Q: The target is a putative nucleic acid binding protein from Rhodospirillales.

Target sequence: MRLVIDCNIFISAALTPAGTCRLALAEAVKNHEILLSEEILEEYREVANRKKFVAIRDRIHVLIEEVALRATFASAVSSGEIPGISDEDDAVYVIVAVNEGADAIVTGNTRHFTAPSYGSALVVSAREFLDMVGG

Starting nanobody, numbered sequentially along the chain: QVQLQESGGGLVQAGGSLRLSCAASGRTDNIAQMAWFRQTPGKEREFVAAIVYSLGIILYADSVKGRLTISRGNAKNTVSLQMNVLKPDDTAVYYCAAIAIDDDDLEDYWGQGTQVTVSS

Predicted structure:
Amino acid sequence: MRLVIDCNIFISAALTPAGTCRLALAEAVKNHEILLSEEILEEYREVANRKKFVAIRDRIHVLIEEVALRATFASAVSSGEIPGISDEDDAVYVIVAVNEGADAIVTGNTRHFTAPSYGSALVVSAREFLDMVGG
Amino acid sequence: QVQLQESGGGLVQAGGSLRLSCAASGRTDNIAQMAWFRQTPGKEREFVAAIVYSLGIILYADSVKGRLTISRGNAKNTVSLQMNVLKPDDTAVYYCAAIAIDDDDLEDYWGQGTQVTVSS
């Protein structure tokens, strides 16, 4: 699958090394195409450096850099309006997903996204992603 | 959904001690981390100490190592901050914070804060 990954997947994976989000990242890196942009990568790094995450910061960065080494980089230049975005930080994920024809946006916070899909991309949890590919 | 309540703040002379406590209530079963932050007027919140339950880690800011100790309280989802050898620079509002993971949703919560004032 062609995937865009929300930053909270990395935070949750760092907090729970045996949890669903960590398993989803491992599956994505091993068997799928991860779509990234400079703007998404900047968002990942900004979030990882927030003071509330200082205790797990190094763990978050290791996961981010592992994904970045294997990702397909795309442009996040908007070619049109994207309906249903309530936060500009969410827009970078949706722009890449729509422009690149992603199959899914994998997120640990479905309230981050107000629609169940954007273009071809389904908004799914880490558990839903694993269920889709585990069959 | 999670409420945090700090207690134990007050006025103390330099070199003295205080013990802060934070109790979490509501939906507390998925708390992954509890932490203390502090803030002086006109400055950003500064990390003090954290317990990451899921990893079994305790972390301290360099400025407080050896003087402040974070520990779990006797009640579930309670943390304490033992503050020893207090300095005027430790004067701040101390906030309790929590990170919870609920069905892969990540939420953070903050208390109202408790004032600690260290007189010279």
């Amino acid at each position: 699958m062609r995937l865009v990954i929300d930053c909270n997947i990395f935070i949750s994976a760092a907090l729970t090394p045996a949890g669903t989000c960590r398993l989803a990242l491992a599956e994505a890196v091993k068997n799928h195409e991860i779509l990234l942009s400079e703007e998404i990568l900047e968002e990942y790094r900004e979030v990882a450096n927030r003071k509330k995450f200082v205790a797990i910061r190094d763990r978050i960065h290791v996961l981010i850099e592992e994904v970045a080494l294997r990702a397909t980089f795309a442009s996040a230049v908007s070619s049109g309006e994207i309906p249903g975005i309530s936060d500009e930080d969410d827009a970078v994920y949706v722009i890449v997903a729509v422009n690149e024809g992603a199959d899914a946006i994998v997120t640990g916070n479905t309230r981050h996204f107000t629609a169940p899909s954007y273009g071809s991309a389904l908004v799914v949890s880490a558990r839903e992603f694993l269920d889709m590919v585990g069959g | 959904q999670v409420q945090l309540q700090e207690s134990g703040g007050g006025l103390v002379q330099a070199g003295g001690s205080l013990r802060l406590s934070c109790a979490a209530s509501g939906r507390t079963d998925n708390i992954a981390q509890m932490a203390w932050f502090r803030q002086t007027p006109g400055k950003e919140r500064e990390f003090v100490a954290a317990i990451v339950y899921s990893l079994g880690i305790i972390l301290y800011a360099d400025s407080v190592k050896g003087r402040l100790t974070i520990s779990r309280g006797n009640a579930k989802n309670t943390v304490s901050l033992q503050m020893n050898v207090l300095k005027p620079d430790d004067t701040a509002v101390y906030y309790c914070a929590a990170i919870a993971i609920d069905d892969d949703d990540l939420e953070d919560y903050w208390g109202q804060g408790t004032q600690v004032t260290v007189s010279s």

A: All structures and outcomes here are model predictions, and none has been checked by experiment.

Q: What happens with L to P at position 55, in the binder's CDR2?

A: The design is less likely to bind, by the model, so the starting sequence remains the template. Leucine rests against target P17 and R59, which proline only grazes. Next door, binder S54 loses its hydrogen bond to the backbone of target L15. Proline's short, rigid ring probably costs both reach and local loop geometry.

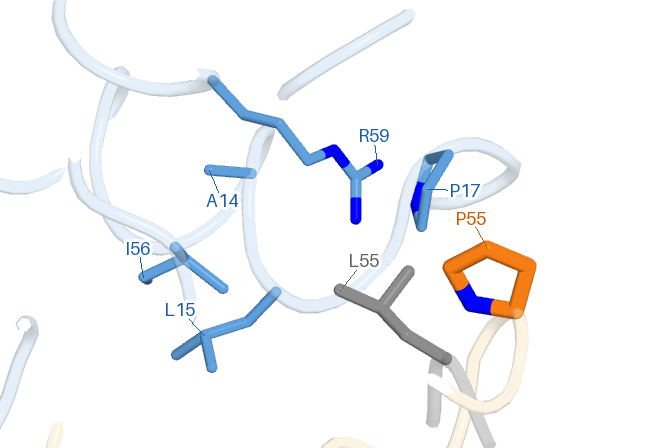
L to P at position 55 near target L15, P17 and R59, with the old side chain gray, the new one orange and target residues blue. The close-ups each come from a single predicted structure, whose polar contacts are dashed; the text follows the consensus of the predictions, so the two can differ.

Q: How about I to Y at position 99 with D to H at position 104, both in CDR3?

A: The model rates this pair less likely to bind, and neither is kept. Tyrosine trades isoleucine's contact with target F53 for packing and a backbone hydrogen bond at target K52. Histidine leaves target C21 and settles nowhere firmly. Binder Q33 and R45 also lose their backbone hydrogen bonds with target K52 and K51, respectively. Tyrosine may be crowding that loop, though either change could be responsible.

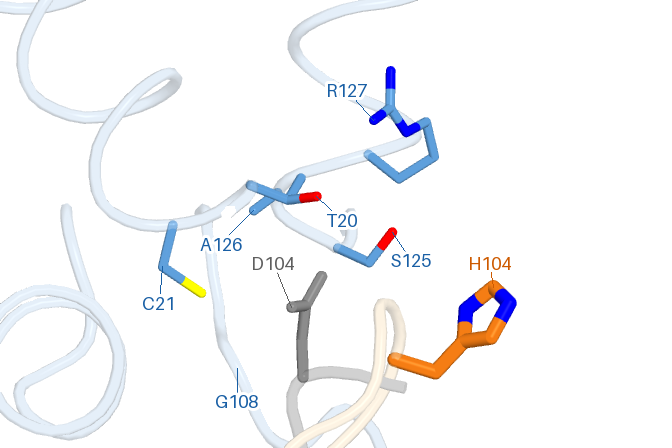
D to H at position 104, with target T20, C21, G108 and A126.

Q: And I to L at position 99 alone?

A: Binding becomes more likely, by the model, and this is the new template. Leucine keeps the contact with target F53 and also reaches target L15, while binder D104 picks up target T20. Leucine is the same size as isoleucine but branches farther from the backbone, which seems to suit the space between those hydrophobic side chains.

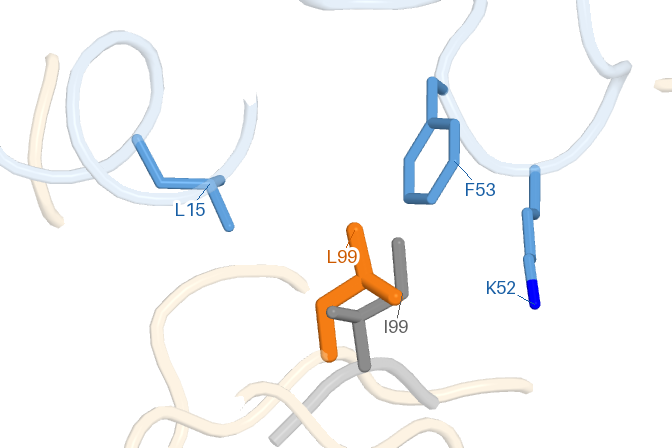
I to L at position 99, with target L15, K52 and F53.

Q: What about I to V at position 101 and D to N at position 105, in CDR3?

A: Together they make the design more likely to bind, by the model, and both enter the template. Valine, though smaller, meets the same target S12, L15 and T16 as isoleucine. In the preceding template D105 only skims target G108 and N109, and asparagine does likewise. The contacts don't explain the gain, and neither change can be credited alone.

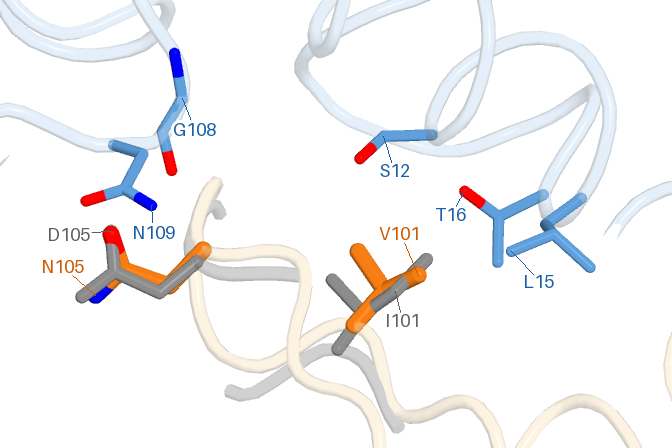
I to V at position 101 and D to N at position 105, with target S12, L15, T16, G108 and N109.

Q: What does N to E at position 105 do?

A: By the model, the design is about as likely to bind as before, so the template keeps asparagine. The longer, negatively charged glutamate lies against target G108 and forms a salt bridge with target R111. An exposed charge pair may gain little over contact with water.

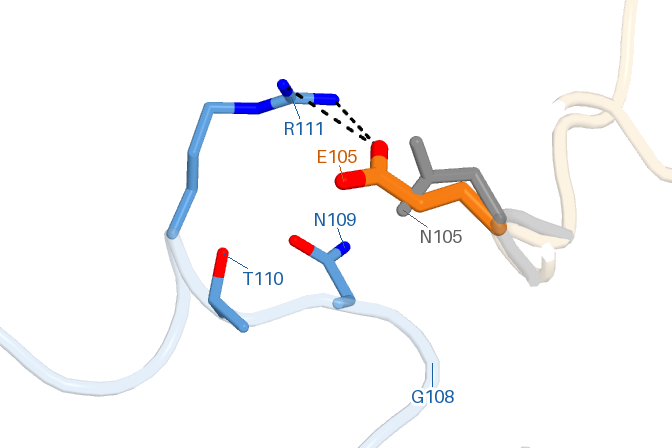
N to E at position 105, with target G108, N109, T110 and R111.

Q: And D to V at position 108, in CDR3?

A: That leaves the design far less likely to bind, by the model, and it is dropped. Aspartate forms a salt bridge with target K52, which nonpolar valine cannot do, and the model no longer places the binder reliably. This charge pair appears to anchor the interface.

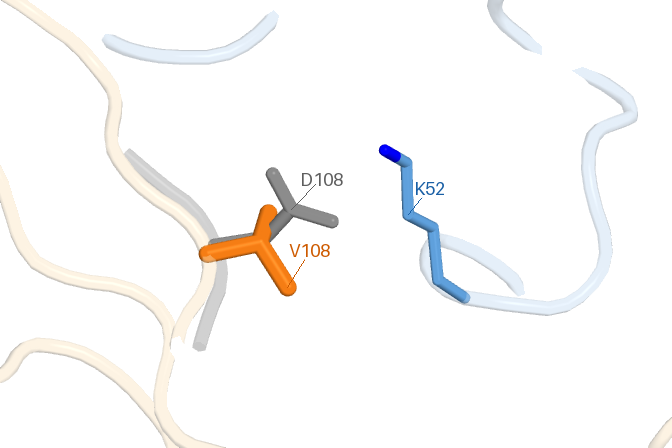
D to V at position 108, with target K52.

Q: This step combines D to S at position 29, Y to F at position 53, S to T at position 54 and N to E at position 105. How does it fare?

A: The model finds it more likely to bind, and all four join the template. Binder positions 29, in CDR1, and 53, in CDR2, have no consistent target contact before or after. Threonine retains serine's hydrogen bond to the backbone of target L15. Glutamate again lies against target G108, now without the salt bridge. It made no clear difference alone, so the gain presumably involves the other changes, but the contacts don't show how.

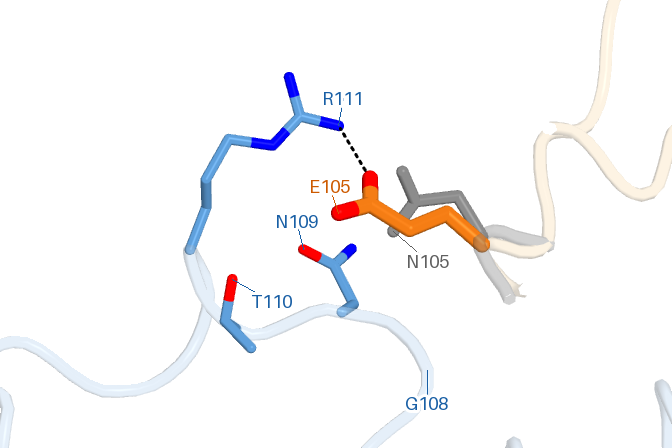
N to E at position 105, with target G108, N109, T110 and R111.

Q: What of A to G at position 32, L to F at position 55, D to Q at position 104 and E to A at position 105?

A: This version is far less likely to bind, by the model, and the template stands. In CDR1, glycine lacks the methyl group that met target L15. Glutamine gives up target T20 and A126, alanine hardly reaches target G108, and binder V101 loses target T16. Phenylalanine adds target A14 to P17 and R59, and binder D103 gains target R127, but the scattered losses apparently outweigh these additions.

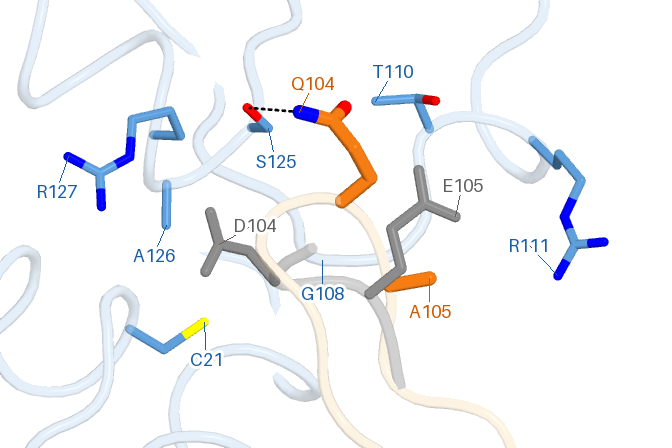
D to Q at position 104 and E to A at position 105, with target C21, G108, R111 and R127.

Q: What comes of A to F at position 50, in CDR2?

A: Binding is less likely, by the model, so alanine stays. Alanine just brushes target A55, whereas phenylalanine presses on target K52, V54 and A55. Farther away, binder D104 shifts from target T20 to S125. The ring may need more room than this spot offers, nudging the binder out of position despite the added contact.

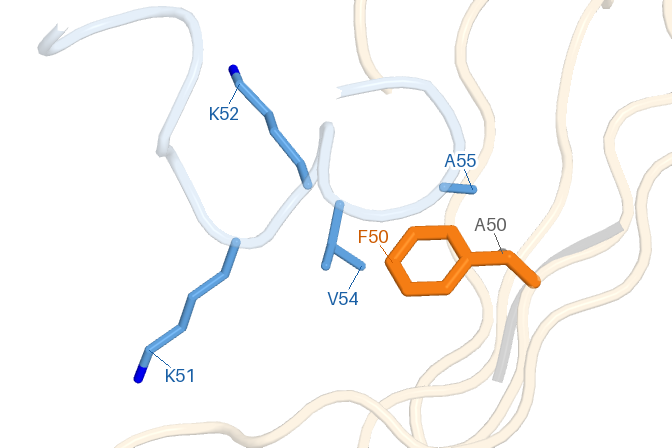
A to F at position 50, with target K51, K52, V54 and A55.

Q: And T to I at position 54 with D to N at position 108?

A: The model judges the pair far less likely to bind, and both are discarded. Isoleucine has no hydroxyl, and the hydrogen bond to the backbone of target L15 disappears. Asparagine resembles aspartate in shape but is neutral, so the salt bridge with target K52 fades to a faint touch. Binder D104 gains target S125. Either polar loss could matter, and the second echoes the valine result at 108.

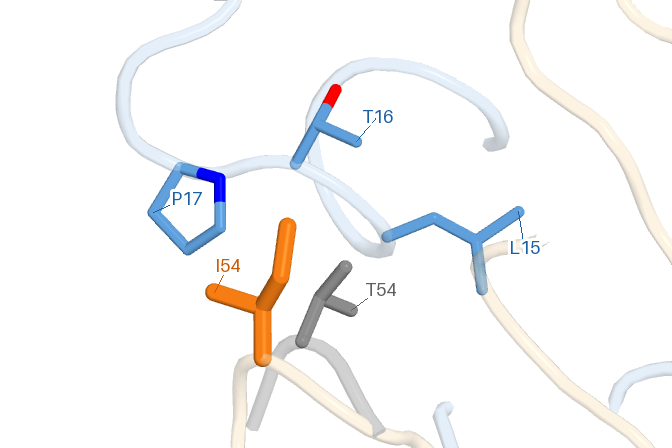
T to I at position 54, with target L15, T16 and P17.

Q: How does it go with A to V at position 50, I to R at position 57, L to F at position 59 and D to L at position 108?

A: The result is far less likely to bind, by the model, and nothing carries forward. No dependable binding arrangement emerges, so the new contacts are unknown. In the template, CDR2's A50 and I57 lightly touch target A55, and L59 covers target V54 and A55. Losing the salt bridge from binder D108 to target K52 could suffice, although arginine near target R59 might add repulsion.

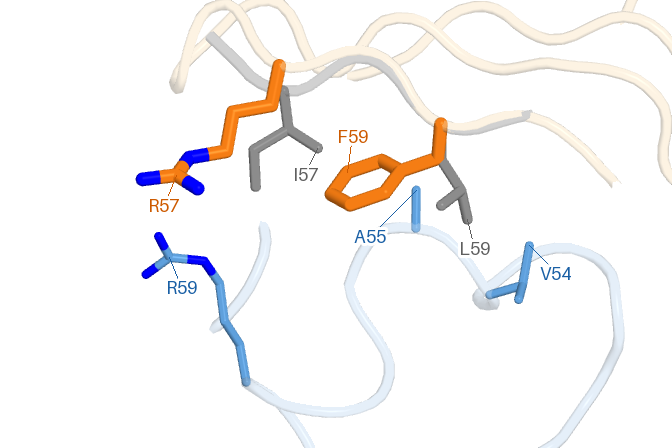
L to F at position 59 and I to R at position 57, laid onto the earlier design's pose, with target V54, A55 and R59.

Q: What about D to G at position 104 and D to E at position 108?

A: The likelihood of binding is essentially unchanged, by the model, and the template is retained. Glycine exchanges packing on target T20 and A126 for a backbone hydrogen bond to target S12, and binder D103 meets target R127. Glutamate lies along target K52 and preserves the salt bridge, suggesting that charge matters more than exact length at binder position 108.

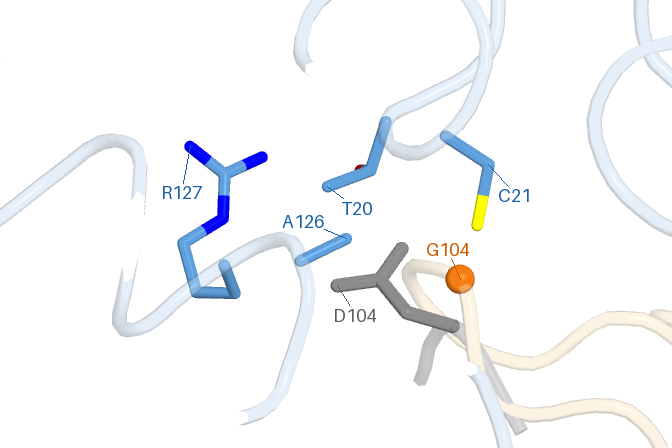
D to G at position 104, with target T20, C21, A126 and R127.

Q: Take A to F at position 50, L to K at position 59, V to Y at position 101 and D to L at position 104. What follows?

A: By the model, this design is far less likely to bind, and it is set aside. Phenylalanine again presses on target K52, V54 and A55. Lysine adds a hydrogen bond to the backbone of target V54, and tyrosine forms one with target T16. However, leucine abandons target T20 and A126, binder L99 loses target L15, and framework F37 loses target K51 and K52. The larger side chains may unseat the binder, outweighing the new bonds.

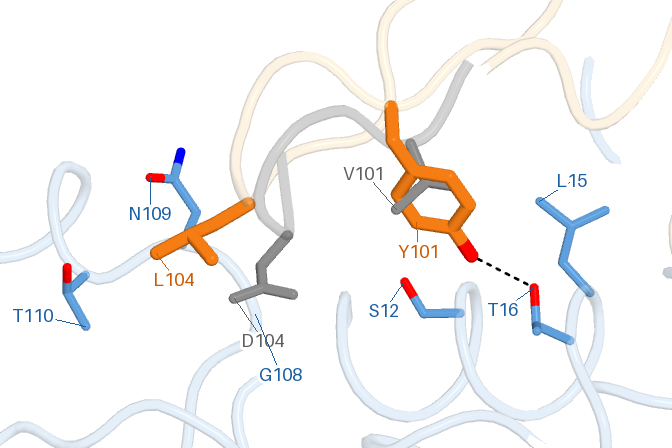
D to L at position 104 and V to Y at position 101, with the old binder laid onto the new pose near target S12, L15, T16 and G108.

Q: And A to L at position 50, V to W at position 52, L to M at position 99 and E to L at position 105?

A: These make binding far less likely, by the model, so the template holds. The variant's placement is too uncertain to read contacts from. The changes disturb binder V52 against target I56, binder L99 against target L15 and F53, and binder E105 against target G108. Extra bulk at 50 and 52 is a plausible cause, but it isn't isolated here.

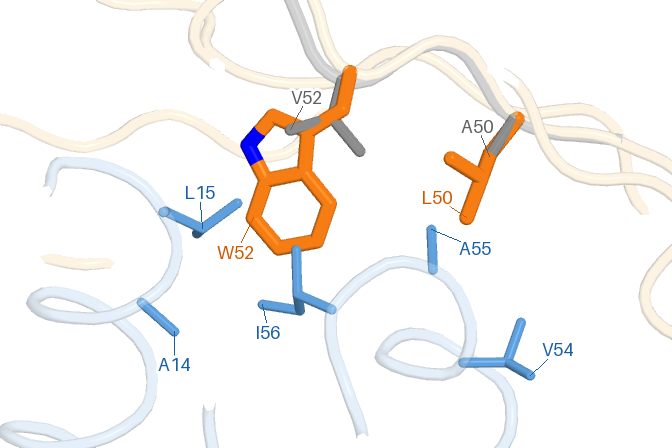
V to W at position 52 and A to L at position 50, laid onto the earlier design's pose, with target L15, V54, A55 and I56.

Q: What happens with A to I at position 32, V to I at position 52, L to Y at position 59 and E to Y at position 105?

A: The model makes this set far less likely to bind, and none of it is adopted. The original residues sit against target L15, I56, V54 with A55, and G108, respectively, and the variant finds no convincing fit. Every replacement is larger, so crowding is possible, with no single culprit identifiable.

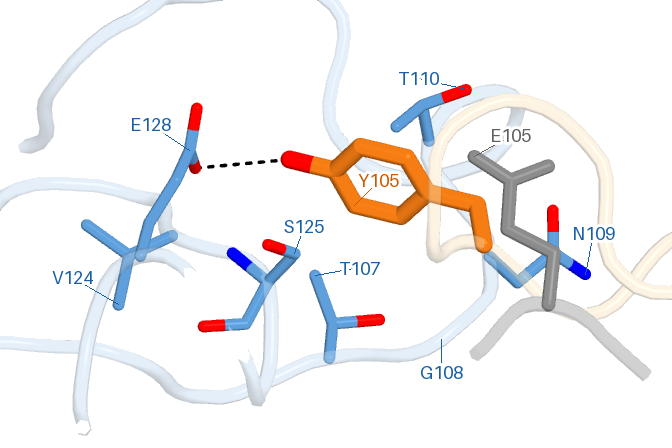
E to Y at position 105, with target G108, N109, T110 and S125.

Q: What does D to G at position 104 do by itself?

A: It is about equally likely to bind, by the model, and aspartate stays in the template. Again, contacts with target T20 and A126 give way to a backbone hydrogen bond to target S12, while binder D103 reaches target R127. The side chain seems dispensable when glycine lets the loop find other contacts.

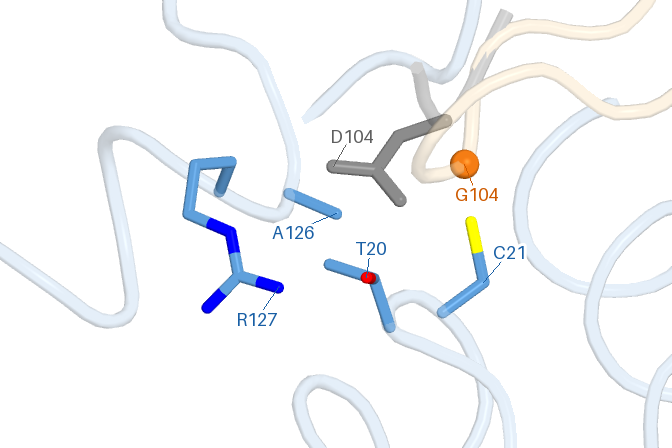
D to G at position 104, with target T20, C21, A126 and R127.

Q: And V to Y at position 52?

A: With this change alone the design is far less likely to bind, by the model, so valine is kept. Valine makes a compact hydrophobic contact with target I56, and with tyrosine no trustworthy arrangement is predicted. The space probably has little room for anything larger, consistent with the combinations containing tryptophan or isoleucine here.

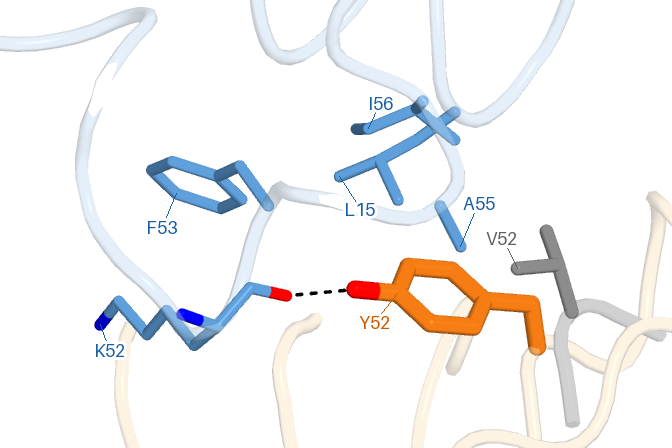
V to Y at position 52, with target L15, K52, F53, A55 and I56.

Q: Which design comes out best overall?

A: The template from step seven, which has a confidently predicted interface and is far more likely to bind than the start, by the model. It differs from the start at binder S29, F53, T54, L99, V101 and E105.

Final sequence: QVQLQESGGGLVQAGGSLRLSCAASGRTSNIAQMAWFRQTPGKEREFVAAIVFTLGIILYADSVKGRLTISRGNAKNTVSLQMNVLKPDDTAVYYCAALAVDDDELEDYWGQGTQVTVSS

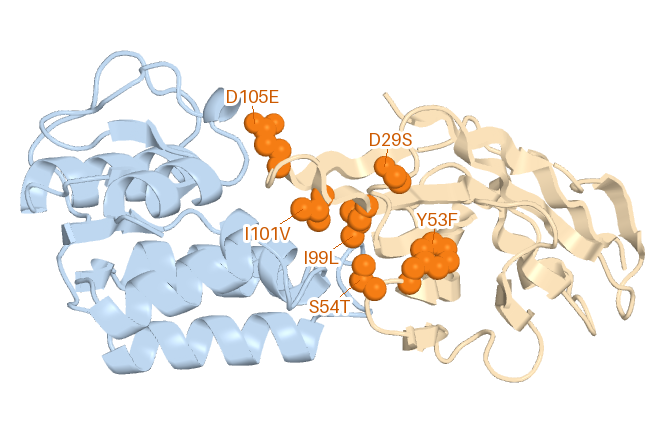
The whole final complex, with the target pale blue, the binder pale orange and side chains that differ from the start as orange spheres.

Q: What does this target want from a binder?

A: The predictions favor acidic partners for its positive charges. The clearest case is binder position 108, where aspartate or glutamate pairs with target K52. Binder E44 and E107 pair with target K51 and R111, and binder Q33 and R45 add backbone hydrogen bonds at target K52 and K51, though none of these four was varied.

They also favor modest hydrophobic side chains on the target's L15 helix and the loop from F53 to I56. On the binder, that means alanine at 32 and 50, valine at 52 and 101, and leucine at 55, 59 and 99, with framework F37 and F47 supporting the loop around target K51 to V54. Binder position 54 suits serine or threonine, bonded to the backbone of target L15. Position 104 accepts aspartate or glycine, and 105 asparagine or glutamate.

The predictions argue against removing the charge at binder position 108, placing proline at 55, or putting aromatic rings at 50 or 52. Extra contacts from a larger side chain are not enough when existing ones are displaced.